The target is a DUF4351 domain-containing protein from Nostocales cyanobacteria; the sequence may be a single domain of it.

Target: MQESVIYQDILQKGQEQGKQQEAFSLCMSLLSERFGQMDESIYQNVQVLKTEQLEALCRALLRMSEIDDLVIWLEQNTSS

The binder is an antibody Fv, numbered sequentially along VH and VL.

Starting design: VH: DVQLQESGPSLVKPSQTLSLTCSVTGDSITKKLLSWIRKFPGNRLEYMGFVSKNGITYYNPSLKSRISITRDTSKNQYYLDLNSVTTEDTATYYCANRELYYWGQGTLVTVSA VL: DIVLTQSPATLSVTPGNSVSLSCRASQSVGNKLHWYQQKSHESPRLLIKYATELESGIPSRFSGSGSGTDFTLSINSVETEDFGMYFCQQSRKYPRTFGGGTKLEIK

The site spans helices and loops. An acidic stretch holding Glu66, Asp68 and Glu75 also presents hydrophobic Ile67, Val71 and Leu74, and a second stretch runs from Glu33 to Asn45. All structures and outcomes here are computed, not measured. Each design is built from the parent sequence, the best one so far.

## Design 1: VH 55 and 56

In CDR-H2, VH glycine 55 goes to phenylalanine and VH isoleucine 56 to valine. Set against the parent sequence, the variant is predicted to be an equivalent binder. Like the glycine, VH Phe55 only grazes target Ser41. VH Val56 keeps target Asn45 and Val71 and trades Leu74 for Ile42. Hydrogen bonds from the loop to target Glu75 give way to others with Leu74 and Thr78, which may compensate.

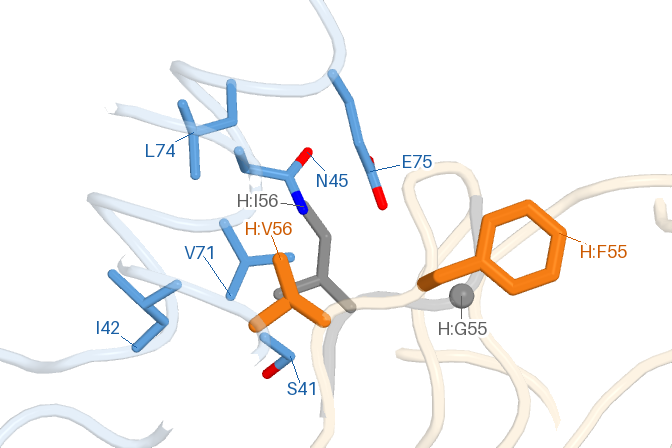
VH glycine 55 to phenylalanine and isoleucine 56 to valine near target Ser41, Ile42 and Val71, with old side chains gray, new ones orange and target residues blue. Throughout, dashed lines are the polar contacts of just the one model drawn; the discussion ignores those that don't recur across predictions.

## Design 2: VH 54

VH asparagine 54 to leucine, in CDR-H2, is predicted to bind neither more strongly nor more weakly. Both residues rest against target Glu75 and hydrogen bond to it through their backbone, so the side-chain amide appears dispensable.

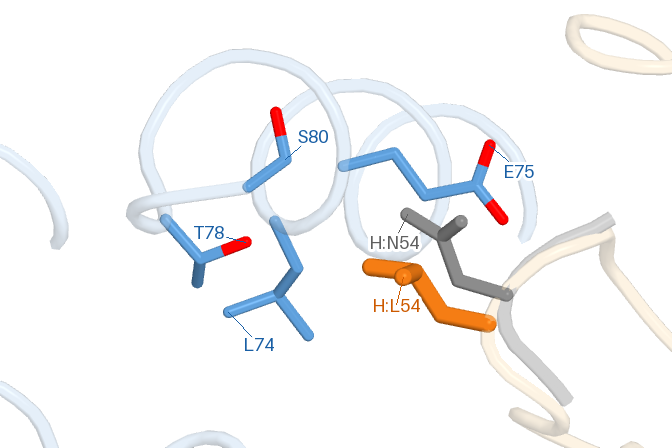
VH asparagine 54 to leucine near target Leu74, Glu75 and Thr78.

## Design 3: VH 98

VH arginine 98 to lysine, in CDR-H3, makes no predicted difference to complex formation. Arginine forms salt bridges with target Glu66 and Asp68, while lysine keeps only Asp68. A positive charge beside Asp68 may be enough.

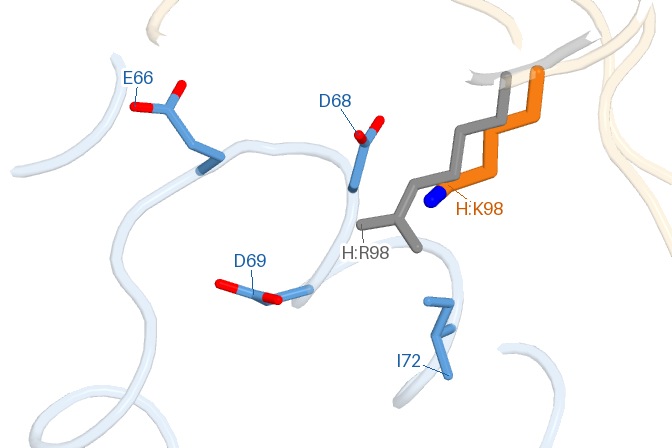
VH arginine 98 to lysine near target Glu66 and Asp68.

## Design 4: VL 91

VL serine 91 to alanine, in CDR-L3, gives an equivalent binder in the model. Either side chain makes only marginal contact with target Glu66, so the hydroxyl has little to lose in this pose.

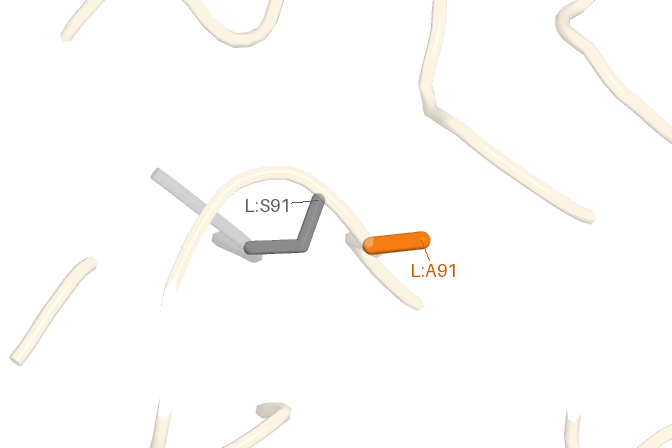
VL serine 91 to alanine, with no target residue close enough to draw.

## Design 5: VH 50 and 58

VH phenylalanine 50 to leucine and VH tyrosine 58 to lysine, both in CDR-H2, make a weaker predicted binder. In the parent sequence, VH Phe50 covers target Ile67 and Val71, and VH Tyr58 just reaches Asp39. The variant has no reliable pose. Leucine may cover the hydrophobic patch less well, but the mutations cannot be separated.

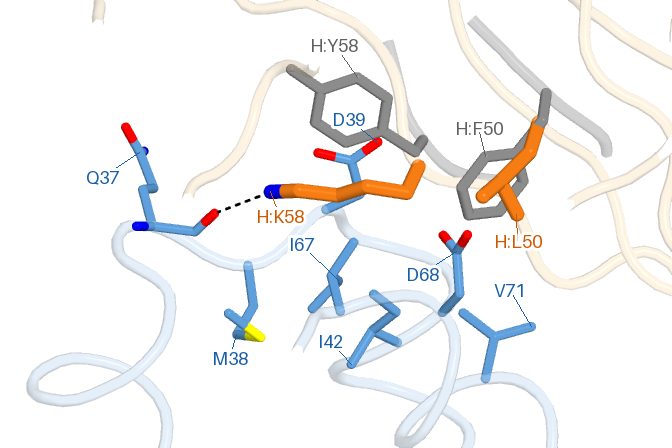
VH phenylalanine 50 to leucine and tyrosine 58 to lysine near target Asp39, Ile67 and Val71.

## Design 6: VH 54

VH asparagine 54 to histidine leaves predicted binding about the same. Histidine keeps the backbone bond to target Glu75, adds a side-chain hydrogen bond to it and touches Ser80. The extra contacts bring no clear benefit, again suggesting a tolerant position.

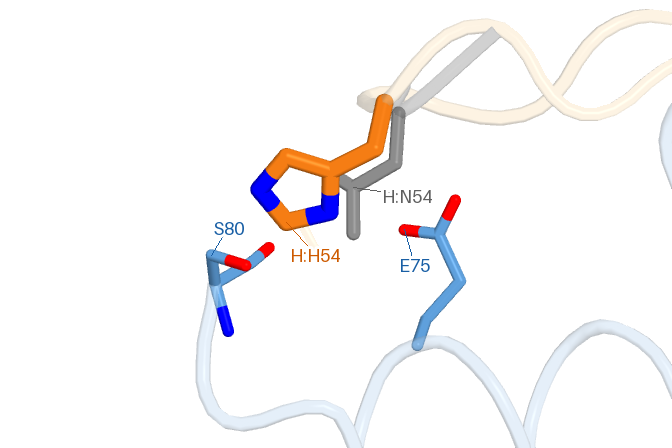
VH asparagine 54 to histidine near target Glu75 and Ser80.

## Design 7: VH 53 and 98

VH lysine 53 to histidine, in CDR-H2, joins VH arginine 98 to lysine. The computed result is an equivalent binder. Position 53 only brushes target Glu75 with either residue. VH Lys98 again keeps the Asp68 salt bridge and drops Glu66, this time also leaning on target Ile72. The starting design remains the parent sequence.

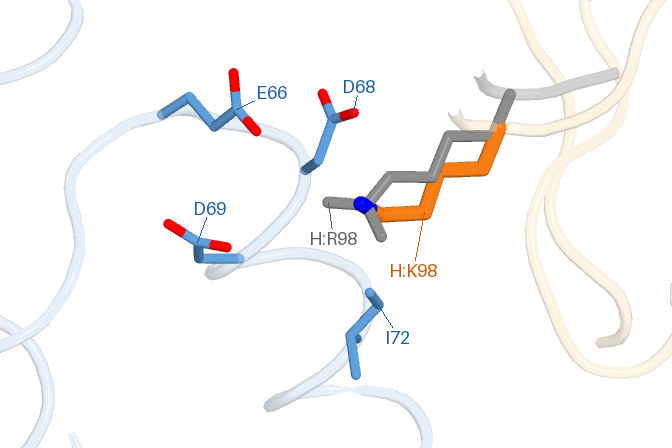
VH arginine 98 to lysine near target Glu66, Asp68 and Ile72.

## Design 8: VH 58

VH tyrosine 58 to alanine is predicted to be the stronger binder and becomes the parent sequence. Alanine packs against target Asp39, which tyrosine hardly reaches. The other chain shifts too: VL Lys32 meets target Ser65, VL Ser91 hydrogen bonds to Glu66, and VL Arg92 to the Arg34 backbone, although VL Tyr94 loses Asp68. Removing the ring plausibly lets the Fv settle differently against the target.

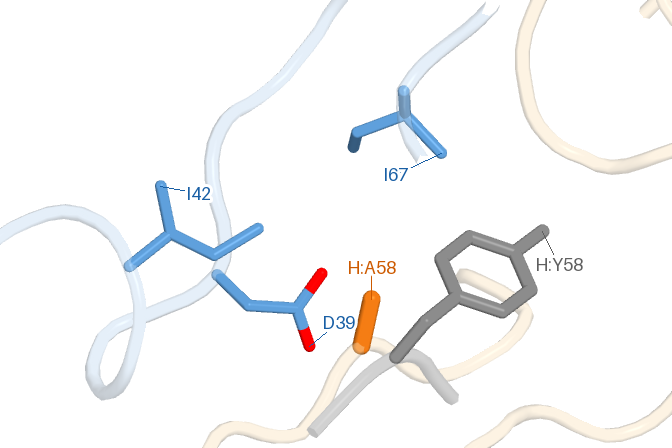
VH tyrosine 58 to alanine near target Asp39, Ile42 and Ile67.

## Design 9: VH 50 and VL 93

VH phenylalanine 50 to tyrosine with VL lysine 93 to glycine, in CDR-L3, brings a predicted loss in complex formation. VH Tyr50 keeps target Val71 and adds a hydrogen bond to Asp68. VL Gly93 gives up the lysine's faint contact with target Glu33 through Gly36. The contacts gained by VH Ala58, VL Ser91 and VL Arg92 also vanish. Either a crowded hydroxyl or a more flexible CDR-L3 could be responsible.

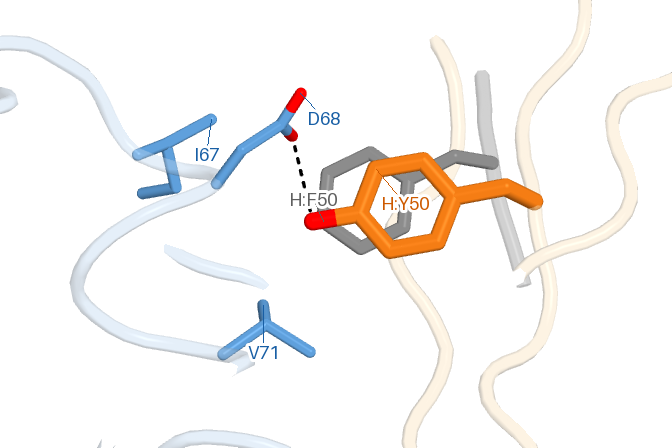
VH phenylalanine 50 to tyrosine near target Ile67, Asp68 and Val71.

## Design 10: VH 56

VH isoleucine 56 to asparagine is predicted to bind far more weakly than the parent sequence. Isoleucine lies against target Asn45, Val71 and Leu74, and with asparagine no dependable pose emerges. Since valine was tolerated in design 1, this largely nonpolar surface probably needs a hydrophobic partner.

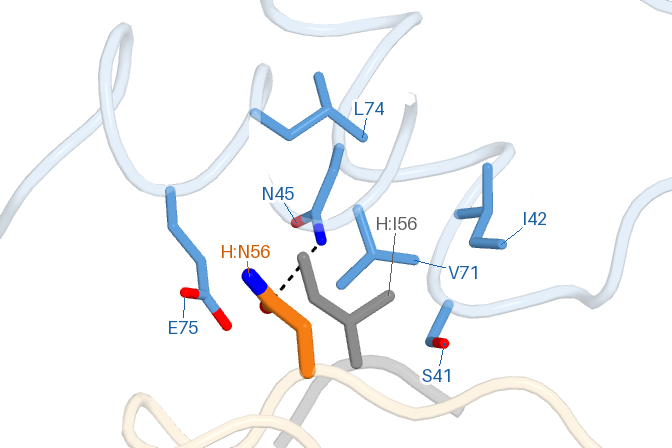
VH isoleucine 56 to asparagine near target Asn45, Val71 and Leu74.

## Design 11: VH 52 and 98

VH serine 52 to isoleucine, in CDR-H2, is combined with VH arginine 98 to lysine. The variant is expected to be much the weaker binder. The parent sequence has VH Ser52 hydrogen bonded to target Glu75 and VH Arg98 paired with Asp68; the variant cannot be placed with confidence. Lysine was tolerated in an earlier parent sequence, so suspicion falls on the bulky isoleucine, though it is not tested alone.

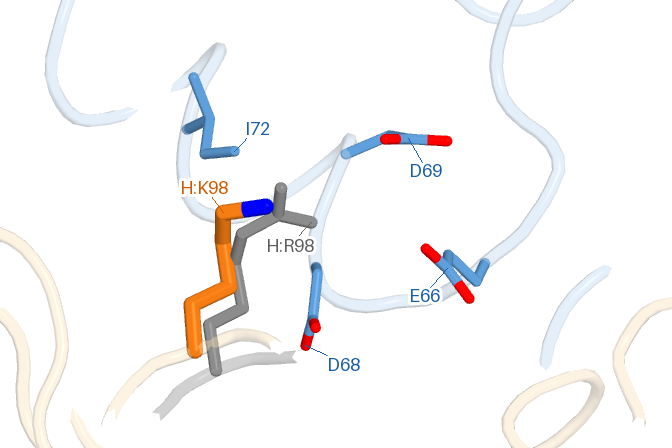
VH arginine 98 to lysine near target Asp68, Asp69 and Ile72.

## Design 12: VH 52

VH serine 52 to leucine causes a predicted loss in binding. Leucine touches target Glu75 but cannot hydrogen bond to the carboxylate. Neighboring VH Asn54 leaves Glu75 for Thr78 and Ser80, and VH Leu33 loses Asp68. Together with design 11, this suggests that a large hydrophobic side chain fits poorly here.

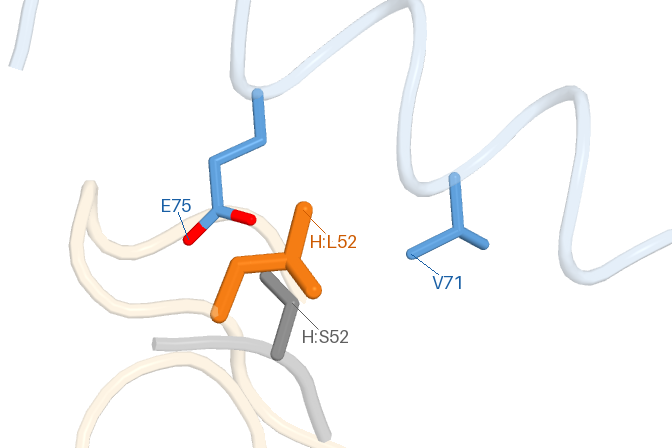
VH serine 52 to leucine near target Val71 and Glu75.

## Design 13: VL 50

VL tyrosine 50 to phenylalanine, in CDR-L2, yields an equivalent predicted binder. Tyrosine skims target Glu66 and phenylalanine has no persistent contact, so the hydroxyl seems to contribute little.

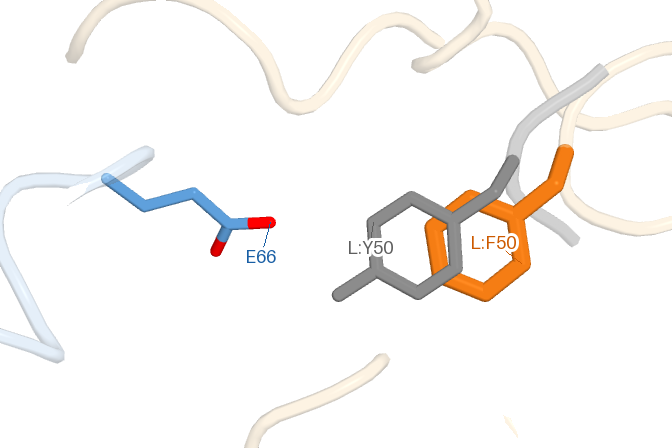
VL tyrosine 50 to phenylalanine near target Glu66.

## Design 14: VL 94

VL tyrosine 94 to tryptophan, in CDR-L3, is modelled as the stronger binder and is carried forward. Tryptophan keeps the packing against target Ile67, and its backbone now hydrogen bonds to the backbone of target Phe35. The larger ring may seat the loop where that bond can form.

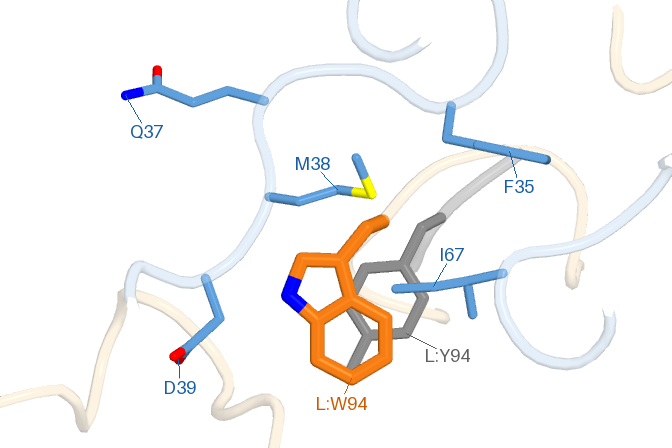
VL tyrosine 94 to tryptophan near target Phe35, Met38 and Ile67.

## Design 15: VL 32 and 96

VL lysine 32 to asparagine, in CDR-L1, and VL arginine 96 to lysine, in CDR-L3, give a predicted gain in complex formation. Both enter the parent sequence. VL Asn32 keeps the hydrogen bond to target Ser65 and adds another to Glu66, while VL Lys96 preserves the Asp68 salt bridge. VH Arg98 now pairs with Glu66, VL Arg92 moves from the Arg34 backbone to that of Ser65, and VH Thr57 loses a bond to Ser41. A fuller polar network around Ser65 and Glu66 may explain the gain, but neither mutation can be credited alone.

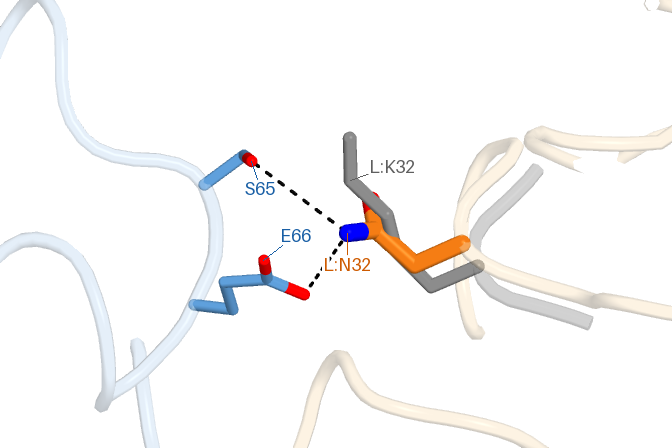
VL lysine 32 to asparagine near target Ser65 and Glu66.

## Design 16: VL 91

VL serine 91 to isoleucine is computed to match the parent sequence, which stays unchanged. Isoleucine replaces the hydrogen bond to target Glu66 with packing, and VL Asn32 loses its hydrogen bonds to Ser65 and Glu66. New contacts, including a salt bridge from VL Lys96 to Glu66, may offset those losses.

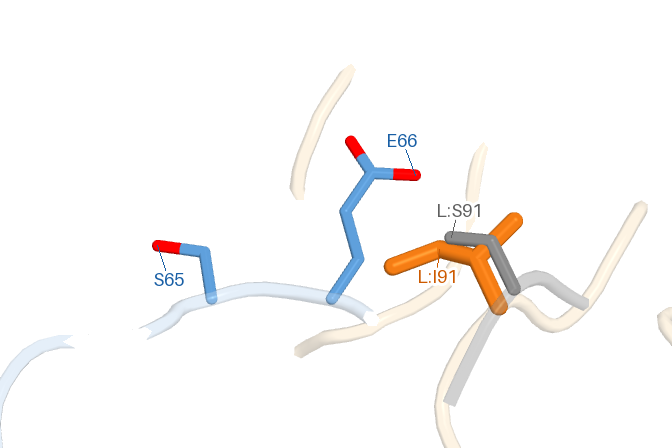
VL serine 91 to isoleucine near target Ser65 and Glu66.

## The resulting binder

The best overall is design 15, carrying VH Ala58 with VL Asn32, Trp94 and Lys96. It is predicted to bind far better than the starting design, with moderate confidence in the modelled interface.

Final design: VH: DVQLQESGPSLVKPSQTLSLTCSVTGDSITKKLLSWIRKFPGNRLEYMGFVSKNGITAYNPSLKSRISITRDTSKNQYYLDLNSVTTEDTATYYCANRELYYWGQGTLVTVSA VL: DIVLTQSPATLSVTPGNSVSLSCRASQSVGNNLHWYQQKSHESPRLLIKYATELESGIPSRFSGSGSGTDFTLSINSVETEDFGMYFCQQSRKWPKTFGGGTKLEIK

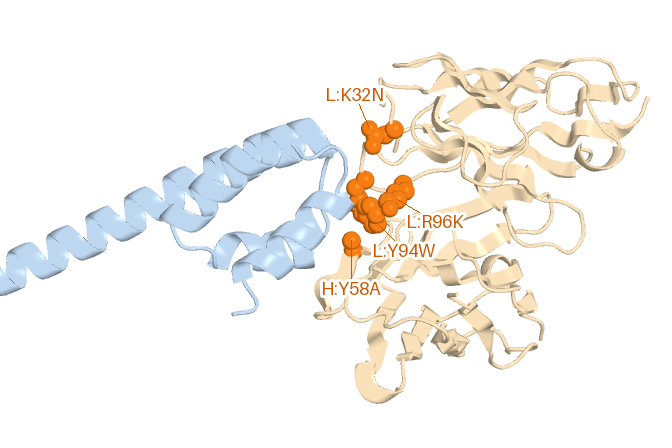
The whole final complex, with the target pale blue, the binder pale orange and side chains that differ from the start as orange spheres.

## What the target wants

The predictions favor hydrophobic cover for target Val71 and Ile67: phenylalanine at VH 50, isoleucine or valine at VH 56, and tryptophan at VL 94, whose backbone also pairs with target Phe35. They favor a small residue at VH 58, beside target Asp39, and serine at VH 52, facing Glu75.

Around target Asp68, the favored designs keep positive charges at VH 98 and VL 96, where arginine and lysine both appear workable. Target Ser65 and Glu66 accept a polar partner such as VL Asn32, favored together with VL Lys96. VH 53 to 55, VL 50 and VL 91 tolerate the substitutions tried without clear gain.

The predictions argue against asparagine at VH 56 and bulky hydrophobic residues at VH 52. Replacing VH Phe50 also looks risky, although both attempts carry a second mutation.